Mutating a minibinder against a bacterial DUF3791 protein

The target is a bacterial DUF3791 domain-containing protein.

Target sequence: MAEEMISKERIDYTIDLLITMAVEEIAEDTGKSPKEILPEFYSSKTGKALYDEQTRLWCNGPSYIAELYMDELSKRKI

Starting minibinder: SGVSEEALEVYIETMAIATEEFIENPDPDALPALESNLKDLERIAEEIEDIDEEIIDRLYELIESLRDAIEAAEQ

A model of the two together, with the target as the first chain:
């Protein structure tokens, strides 16, 4: 039985994939281009939390991450 | 689509580890996350083009394992 810990290097690769897929989903939902969304996502609380490996947000799929980001945006109106 | 083969392999490995952790220590609060993971993996499987057959096989094995884990936890 493998109870392997995924390496930090592989966690970083997973985070890159999740960002790519989440940004594509956000683009579909908002009608904005991924190039416009990407820098905003990187600077958001959601994006920063994803890079913090201790949150284990990287254990979730891109749809969950996109939902967190859209929820964050909805709270920033005004 | 815009995803490299290497990134996909790592993603599959990560989701497999998360699935195994759930199987060994089921937590009902984790079910929504697992269901979201399954939906995302199924979408990726539908969109895959020009990917090594070995990686595709591993993706389908993960999907089946994740479905089984979710179904078992919902009893």
């Amino acid at each position: 039985m493998a109870e392997e810990m995924i390496s930090k290097e592989r966690i970083d690769y997973t985070i890159d994939l999740l960002i790519t897929m989440a940004v594509e989903e956000i683009a579909e939902d908002t009608g904005k281009s991924p190039k416009e969304i990407l820098p905003e996502f990187y600077s958001s609380k959601t994006g920063k939390a994803l890079y913090d490996e201790q949150t284990r947000l990287w254990c979730n799929g891109p749809s969950y991450i996109a939902e967190l980001y859209m929820d964050e945006l909805s709270k920033r109106k005004i | 689509s815009g995803v490299s083969e290497e990134a996909l392999e790592v993603y599959i490995e990560t989701m497999a580890i998360a699935t195994e952790e759930f199987i060994e220590n089921p937590d009902p609060d984790a079910l929504p996350a697992l269901e979201s993971n399954l939906k995302d993996l199924e979408r990726i499987a539908e969109e895959i083009e020009d990917i090594d057959e070995e990686i595709i096989d591993r993706l389908y094995e993960l999907i089946e394992s994740l479905r089984d884990a979710i179904e078992a936890a919902e009893q």

Every complex here is a computer model, so all binding outcomes are predictions, not measurements.

Step 1. We begin with p.Ser36Leu + p.Asn37Asp, in the binder's second helix, and the pair is predicted to boost binding greatly. The starting design has no reliable placement. Now Leu36 rests against target Ser63 and Tyr64, while Asp37 hydrogen-bonds to target Asn60 and the Gly61 backbone. A nonpolar contact beside a polar anchor plausibly settles the helix. This becomes the current lead.

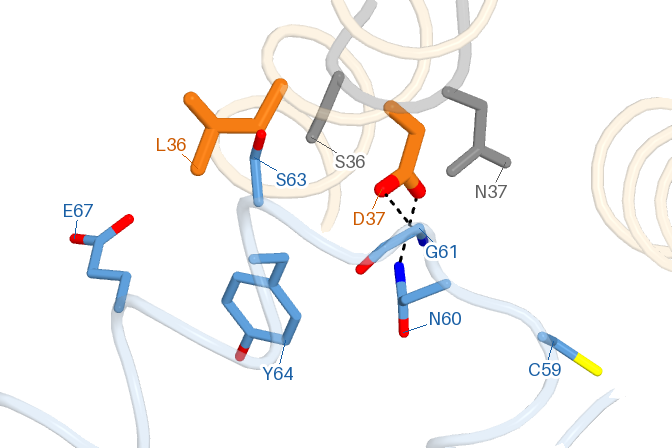
Mutations p.Ser36Leu + p.Asn37Asp near target Asn60, Gly61, Ser63 and Tyr64, with old side chains gray, new ones orange and target residues blue. The close-ups each come from a single predicted structure, whose polar contacts are dashed; the description keeps to bonds found in a majority of the models.

Step 2. With p.Ala7Gln + p.Asp37Glu, computed binding goes down. In the first helix, Gln7 keeps alanine's contacts with target Tyr13 and Leu17. Glu37 touches target Gly61 but loses aspartate's hydrogen bonds, suggesting that the same charge on a longer arm fits poorly. We keep neither.

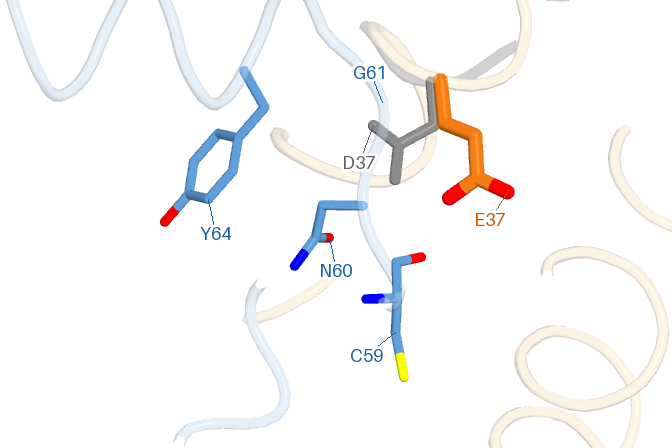
Mutation p.Asp37Glu beside target Asn60 and Gly61.

Step 3. Next, p.Thr14Val + p.Met15Gln is predicted to strengthen binding. Binder Val14 trades a hydroxyl for a methyl, keeping target Ile6 and Trp58 and adding Cys59, largely nonpolar company. Gln15 exchanges methionine's contact with target Asn60 for a hydrogen bond to the Cys59 backbone. Either could help, and both enter the current lead.

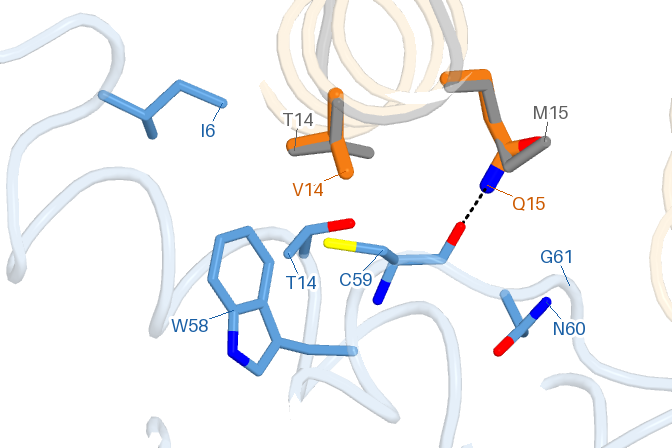
Mutations p.Thr14Val + p.Met15Gln with target Ile6, Trp58, Cys59 and Asn60.

Step 4. The pair p.Glu6Tyr + p.Ala33Phe is predicted to impair binding severely. Binder Tyr6 still meets target Tyr13 and adds a hydrogen bond to Arg10. Phe33, like alanine, sits against target Tyr64, but neighboring binder Leu36 loses target Ser63. Perhaps the ring displaces the second helix. Both are dropped.

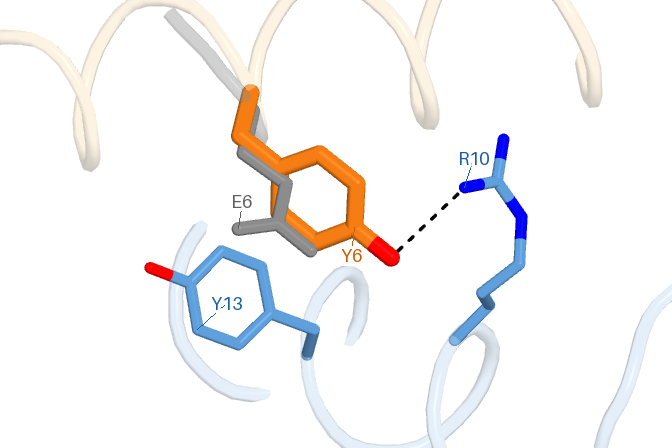
Mutation p.Glu6Tyr beside target Arg10 and Tyr13.

Step 5. For p.Gln15Met + p.Ile44Thr, the design is inferior by the score. Methionine returns to target Asn60, giving up the Cys59 backbone hydrogen bond, and the smaller, polar Thr44 loses isoleucine's contact with target Met21. Either loss could matter, so the current lead stands.

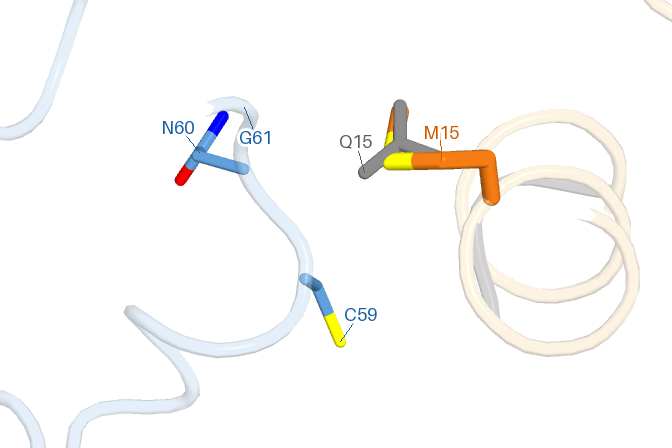
Mutation p.Gln15Met near target Cys59 and Asn60.

Step 6. Now p.Glu6Pro + p.Glu13Gln leaves computed binding about level. Binder Pro6 only grazes target Tyr13, where glutamate made fuller contact. Binder Gln13 loses target Ile6 and replaces the salt bridge to Arg10 with a hydrogen bond, so that charge pairing seems dispensable here. Neither is adopted.

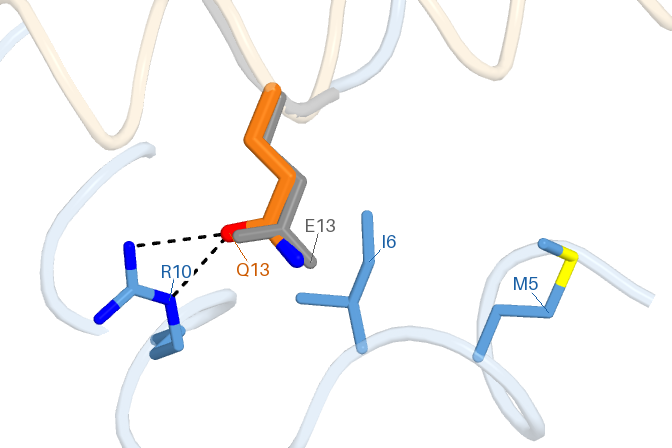
Mutation p.Glu13Gln with target Ile6 and Arg10.

Step 7. On making p.Val10Thr + p.Ala33Asp, computed binding goes down sharply. Binder Thr10 retains target Arg10 and Thr14 and gains a hydrogen bond to the arginine, while Asp33 stays against target Tyr64. The contacts don't explain the drop, though burying polar groups may be costly. We discard the pair.

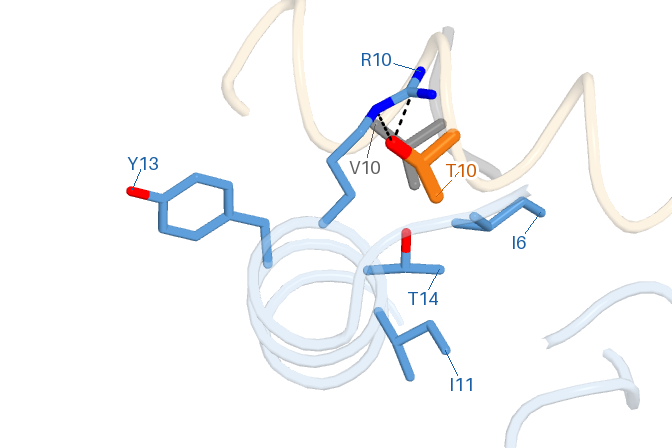
Mutation p.Val10Thr facing target Arg10 and Thr14.

Step 8. The mutations p.Val10Glu + p.Gln15Ser are predicted to weaken binding. Binder Glu10 forms a salt bridge with target Arg10 and shifts from Thr14 to Tyr13. Ser15, apparently too short, loses the hydrogen bond to the target's Cys59 backbone. The current lead is unchanged.

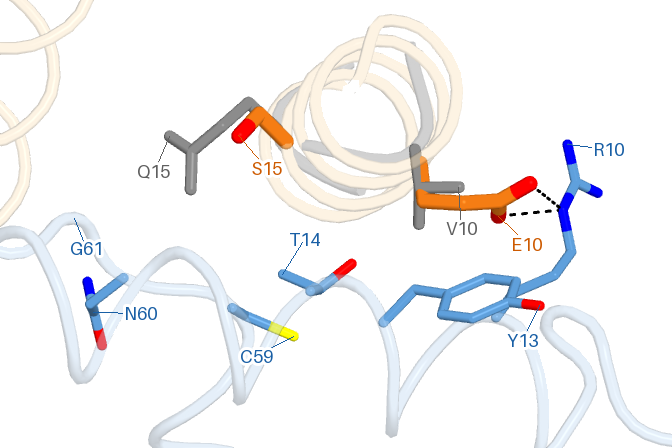
Mutations p.Val10Glu + p.Gln15Ser with target Arg10, Tyr13, Thr14 and Cys59.

Step 9. Then p.Val3Ile + p.Asp37Ser is predicted to diminish binding greatly. Ile3, in the binder's opening loop, touches target Leu17 as valine did. Ser37 merely brushes target Gly61, and the hydrogen bonds to that residue and Asn60 vanish, making the lost carboxylate the likelier cause. Neither goes forward from here.

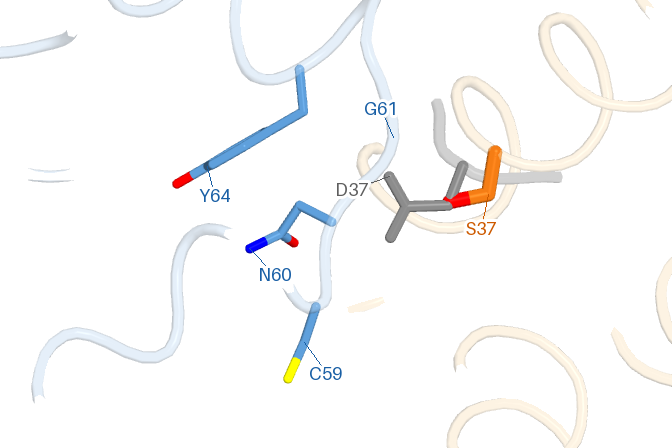
Mutation p.Asp37Ser near target Asn60 and Gly61.

Step 10. With p.Val3Ile + p.Pro32His, the design is superior by the score. Ile3 again meets target Leu17. Pro32 had no lasting target contact, whereas His32 lies against target Glu67 and hydrogen-bonds to it, plausibly extending the second helix's grip. Ile3 is evidently tolerated, which further implicates Ser37 in step 9. This is now the current lead.

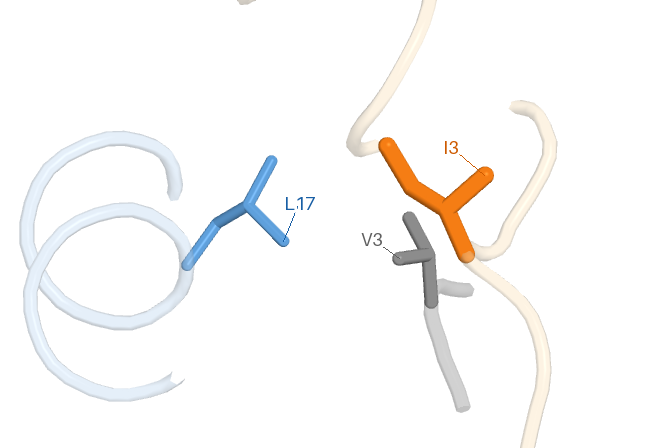
Mutation p.Val3Ile beside target Leu17.

Step 11. Here p.Ala33Leu + p.Asp40Glu is predicted to weaken binding drastically. The binder can no longer be placed reliably, so there are no new contacts to read. In the current lead, Ala33 meets target Tyr64, while Asp40 lies against target Pro62 and Ser63, hydrogen-bonding to the serine's side chain and backbone. Larger residues may spoil either fit. We keep the originals.

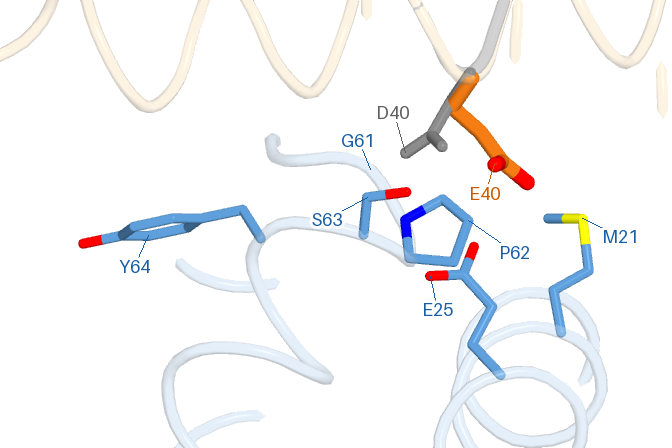
Mutation p.Asp40Glu, laid onto the earlier design's pose, near target Glu25, Pro62 and Ser63.

Step 12. After p.Leu36Gln + p.Asp37Thr, computed binding goes down steeply. Again the model finds no dependable arrangement. The mutations remove the leucine against target Ser63 and Tyr64 and the carboxylate at target Asn60 and Gly61, supporting the idea that this pair anchors the binder. Both are rejected.

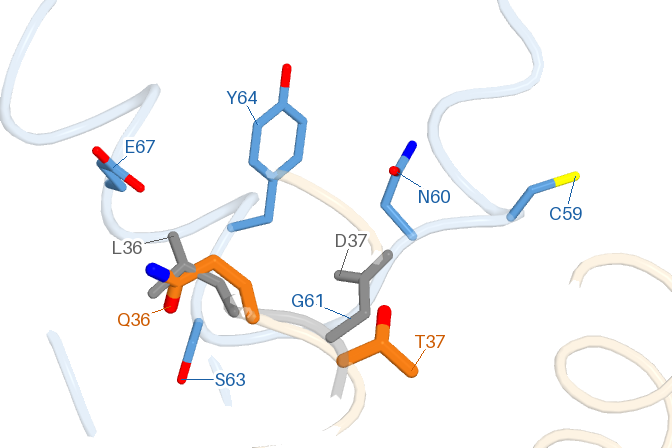
Mutations p.Leu36Gln + p.Asp37Thr with target Asn60, Gly61, Ser63 and Tyr64.

Step 13. The combination p.Val10Asp + p.Leu36Trp is predicted to impair binding. Binder Asp10 adds a salt bridge to valine's contact with target Arg10. Trp36 keeps target Ser63 and Tyr64 and adds a hydrogen bond to Glu67. These gains don't explain the result; stripping water from the aspartate or accommodating the ring may cost more. The current lead holds.

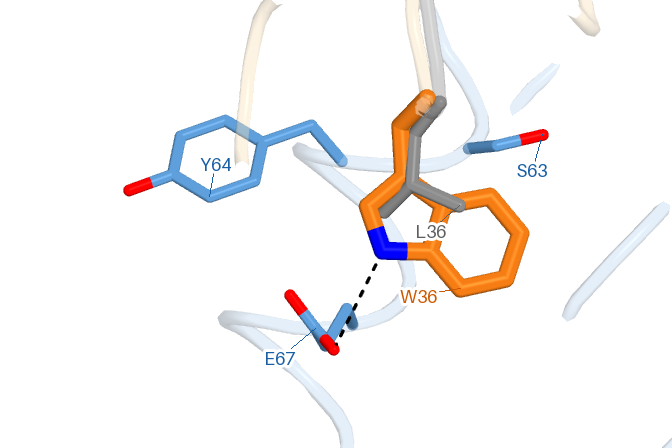
Mutation p.Leu36Trp with target Ser63, Tyr64 and Glu67.

Step 14. Under p.Glu6Ser + p.Val14Met, the design is inferior by the score. Binder Ser6 scarcely reaches target Tyr13. Binder Met14 keeps target Ile6 and Trp58 but swaps Cys59 for Thr14. Since proline's equally faint contact was tolerated in step 6, the long, flexible methionine is somewhat more suspect. We retain neither.

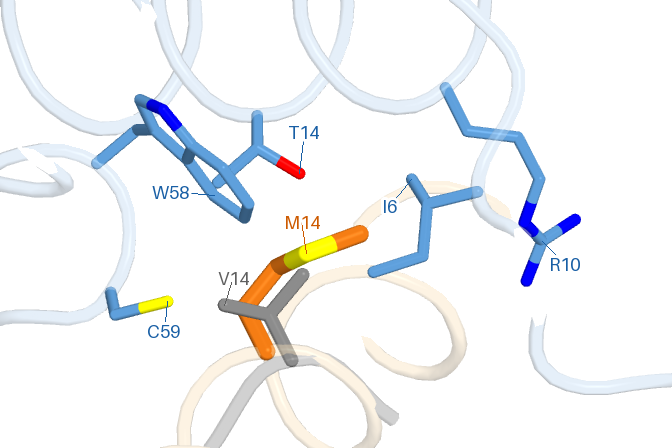
Mutation p.Val14Met among target Ile6, Thr14, Trp58 and Cys59.

Step 15. Next, p.Glu6Lys + p.Pro28Lys is predicted to improve binding. Binder Lys6 lies against target Tyr13 as glutamate did, and binder Ala7 regains target Leu17. Position 28 has no persistent target contact before or after. The contacts explain little, though added positive charge may ease repulsion between two acidic proteins. Both join the current lead.

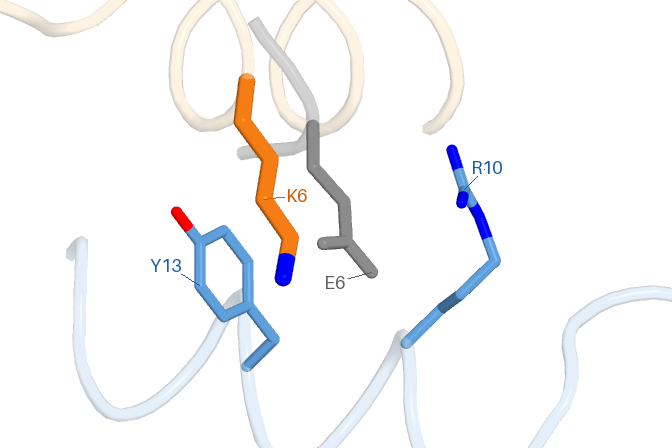
Mutation p.Glu6Lys beside target Arg10 and Tyr13.

Step 16. With p.Tyr11Arg + p.Ala33Met, the change is predicted to diminish binding substantially. Binder Arg11 leaves target Met21 for Leu17 and Leu18, hydrogen-bonding to Thr14 and the backbone of Trp58, Cys59 and Asn60. Binder Gln15 loses its own bond to Cys59, and Met33 keeps alanine's contact with target Tyr64. A buried charge or crowding at position 33 could be responsible. Neither is kept.

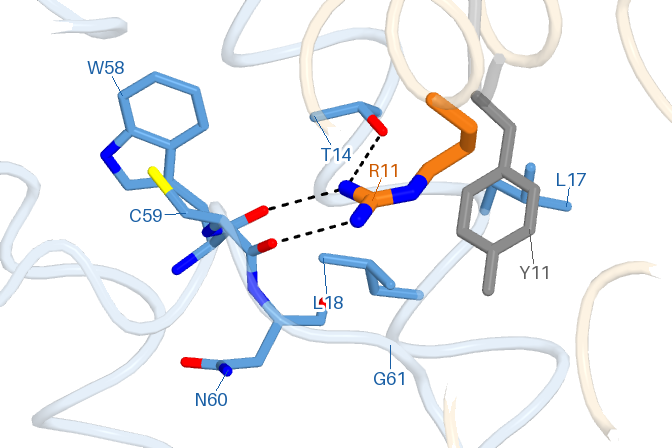
Mutation p.Tyr11Arg with target Thr14, Leu17, Leu18, Trp58, Cys59 and Asn60.

The best design overall comes from step 15, with a confidently modeled interface and far better predicted binding than the start. It carries p.Val3Ile + p.Glu6Lys + p.Thr14Val + p.Met15Gln + p.Pro28Lys + p.Pro32His + p.Ser36Leu + p.Asn37Asp.

Final sequence: SGISEKALEVYIEVQAIATEEFIENPDKDALHALELDLKDLERIAEEIEDIDEEIIDRLYELIESLRDAIEAAEQ

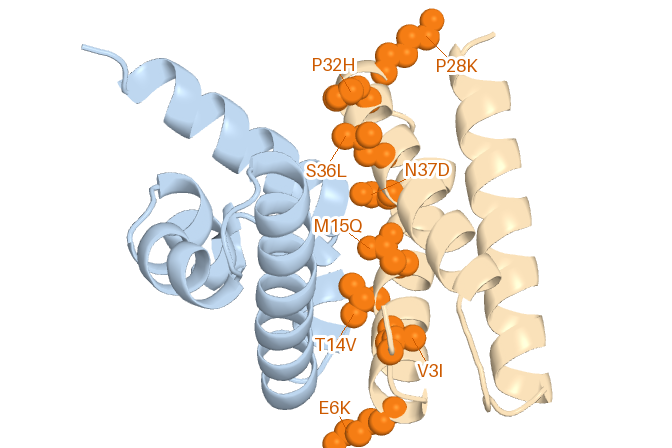
The whole final complex, with the target pale blue, the binder pale orange and side chains that differ from the start as orange spheres.

So what does this target want? Mutations always came in pairs, so individual preferences are inferences. On the binder's second helix, the predictions favor leucine at 36 against target Ser63 and Tyr64, and short carboxylates at 37, for target Asn60 and Gly61, and at 40, for target Ser63. They also favor alanine at 33 and histidine at 32, reaching target Glu67.

On the first helix, they favor compact nonpolar residues: valine at 10 against target Arg10 and Tyr13, and valine at 14 against target Ile6, Thr14 and Trp58. Tyrosine at 11 covers target Met21, glutamine at 15 reaches the target's Cys59 backbone, and lysine at 6 lies along target Tyr13. Binder Glu13, Glu21 and Arg43 form salt bridges with target Arg10, Arg56 and Glu25, respectively.

The predictions argue against enlarging Ala33, replacing Asp37, or making position 10 polar, since every design that does so fares worse. Extra hydrogen bonds and salt bridges alone don't guarantee better computed binding.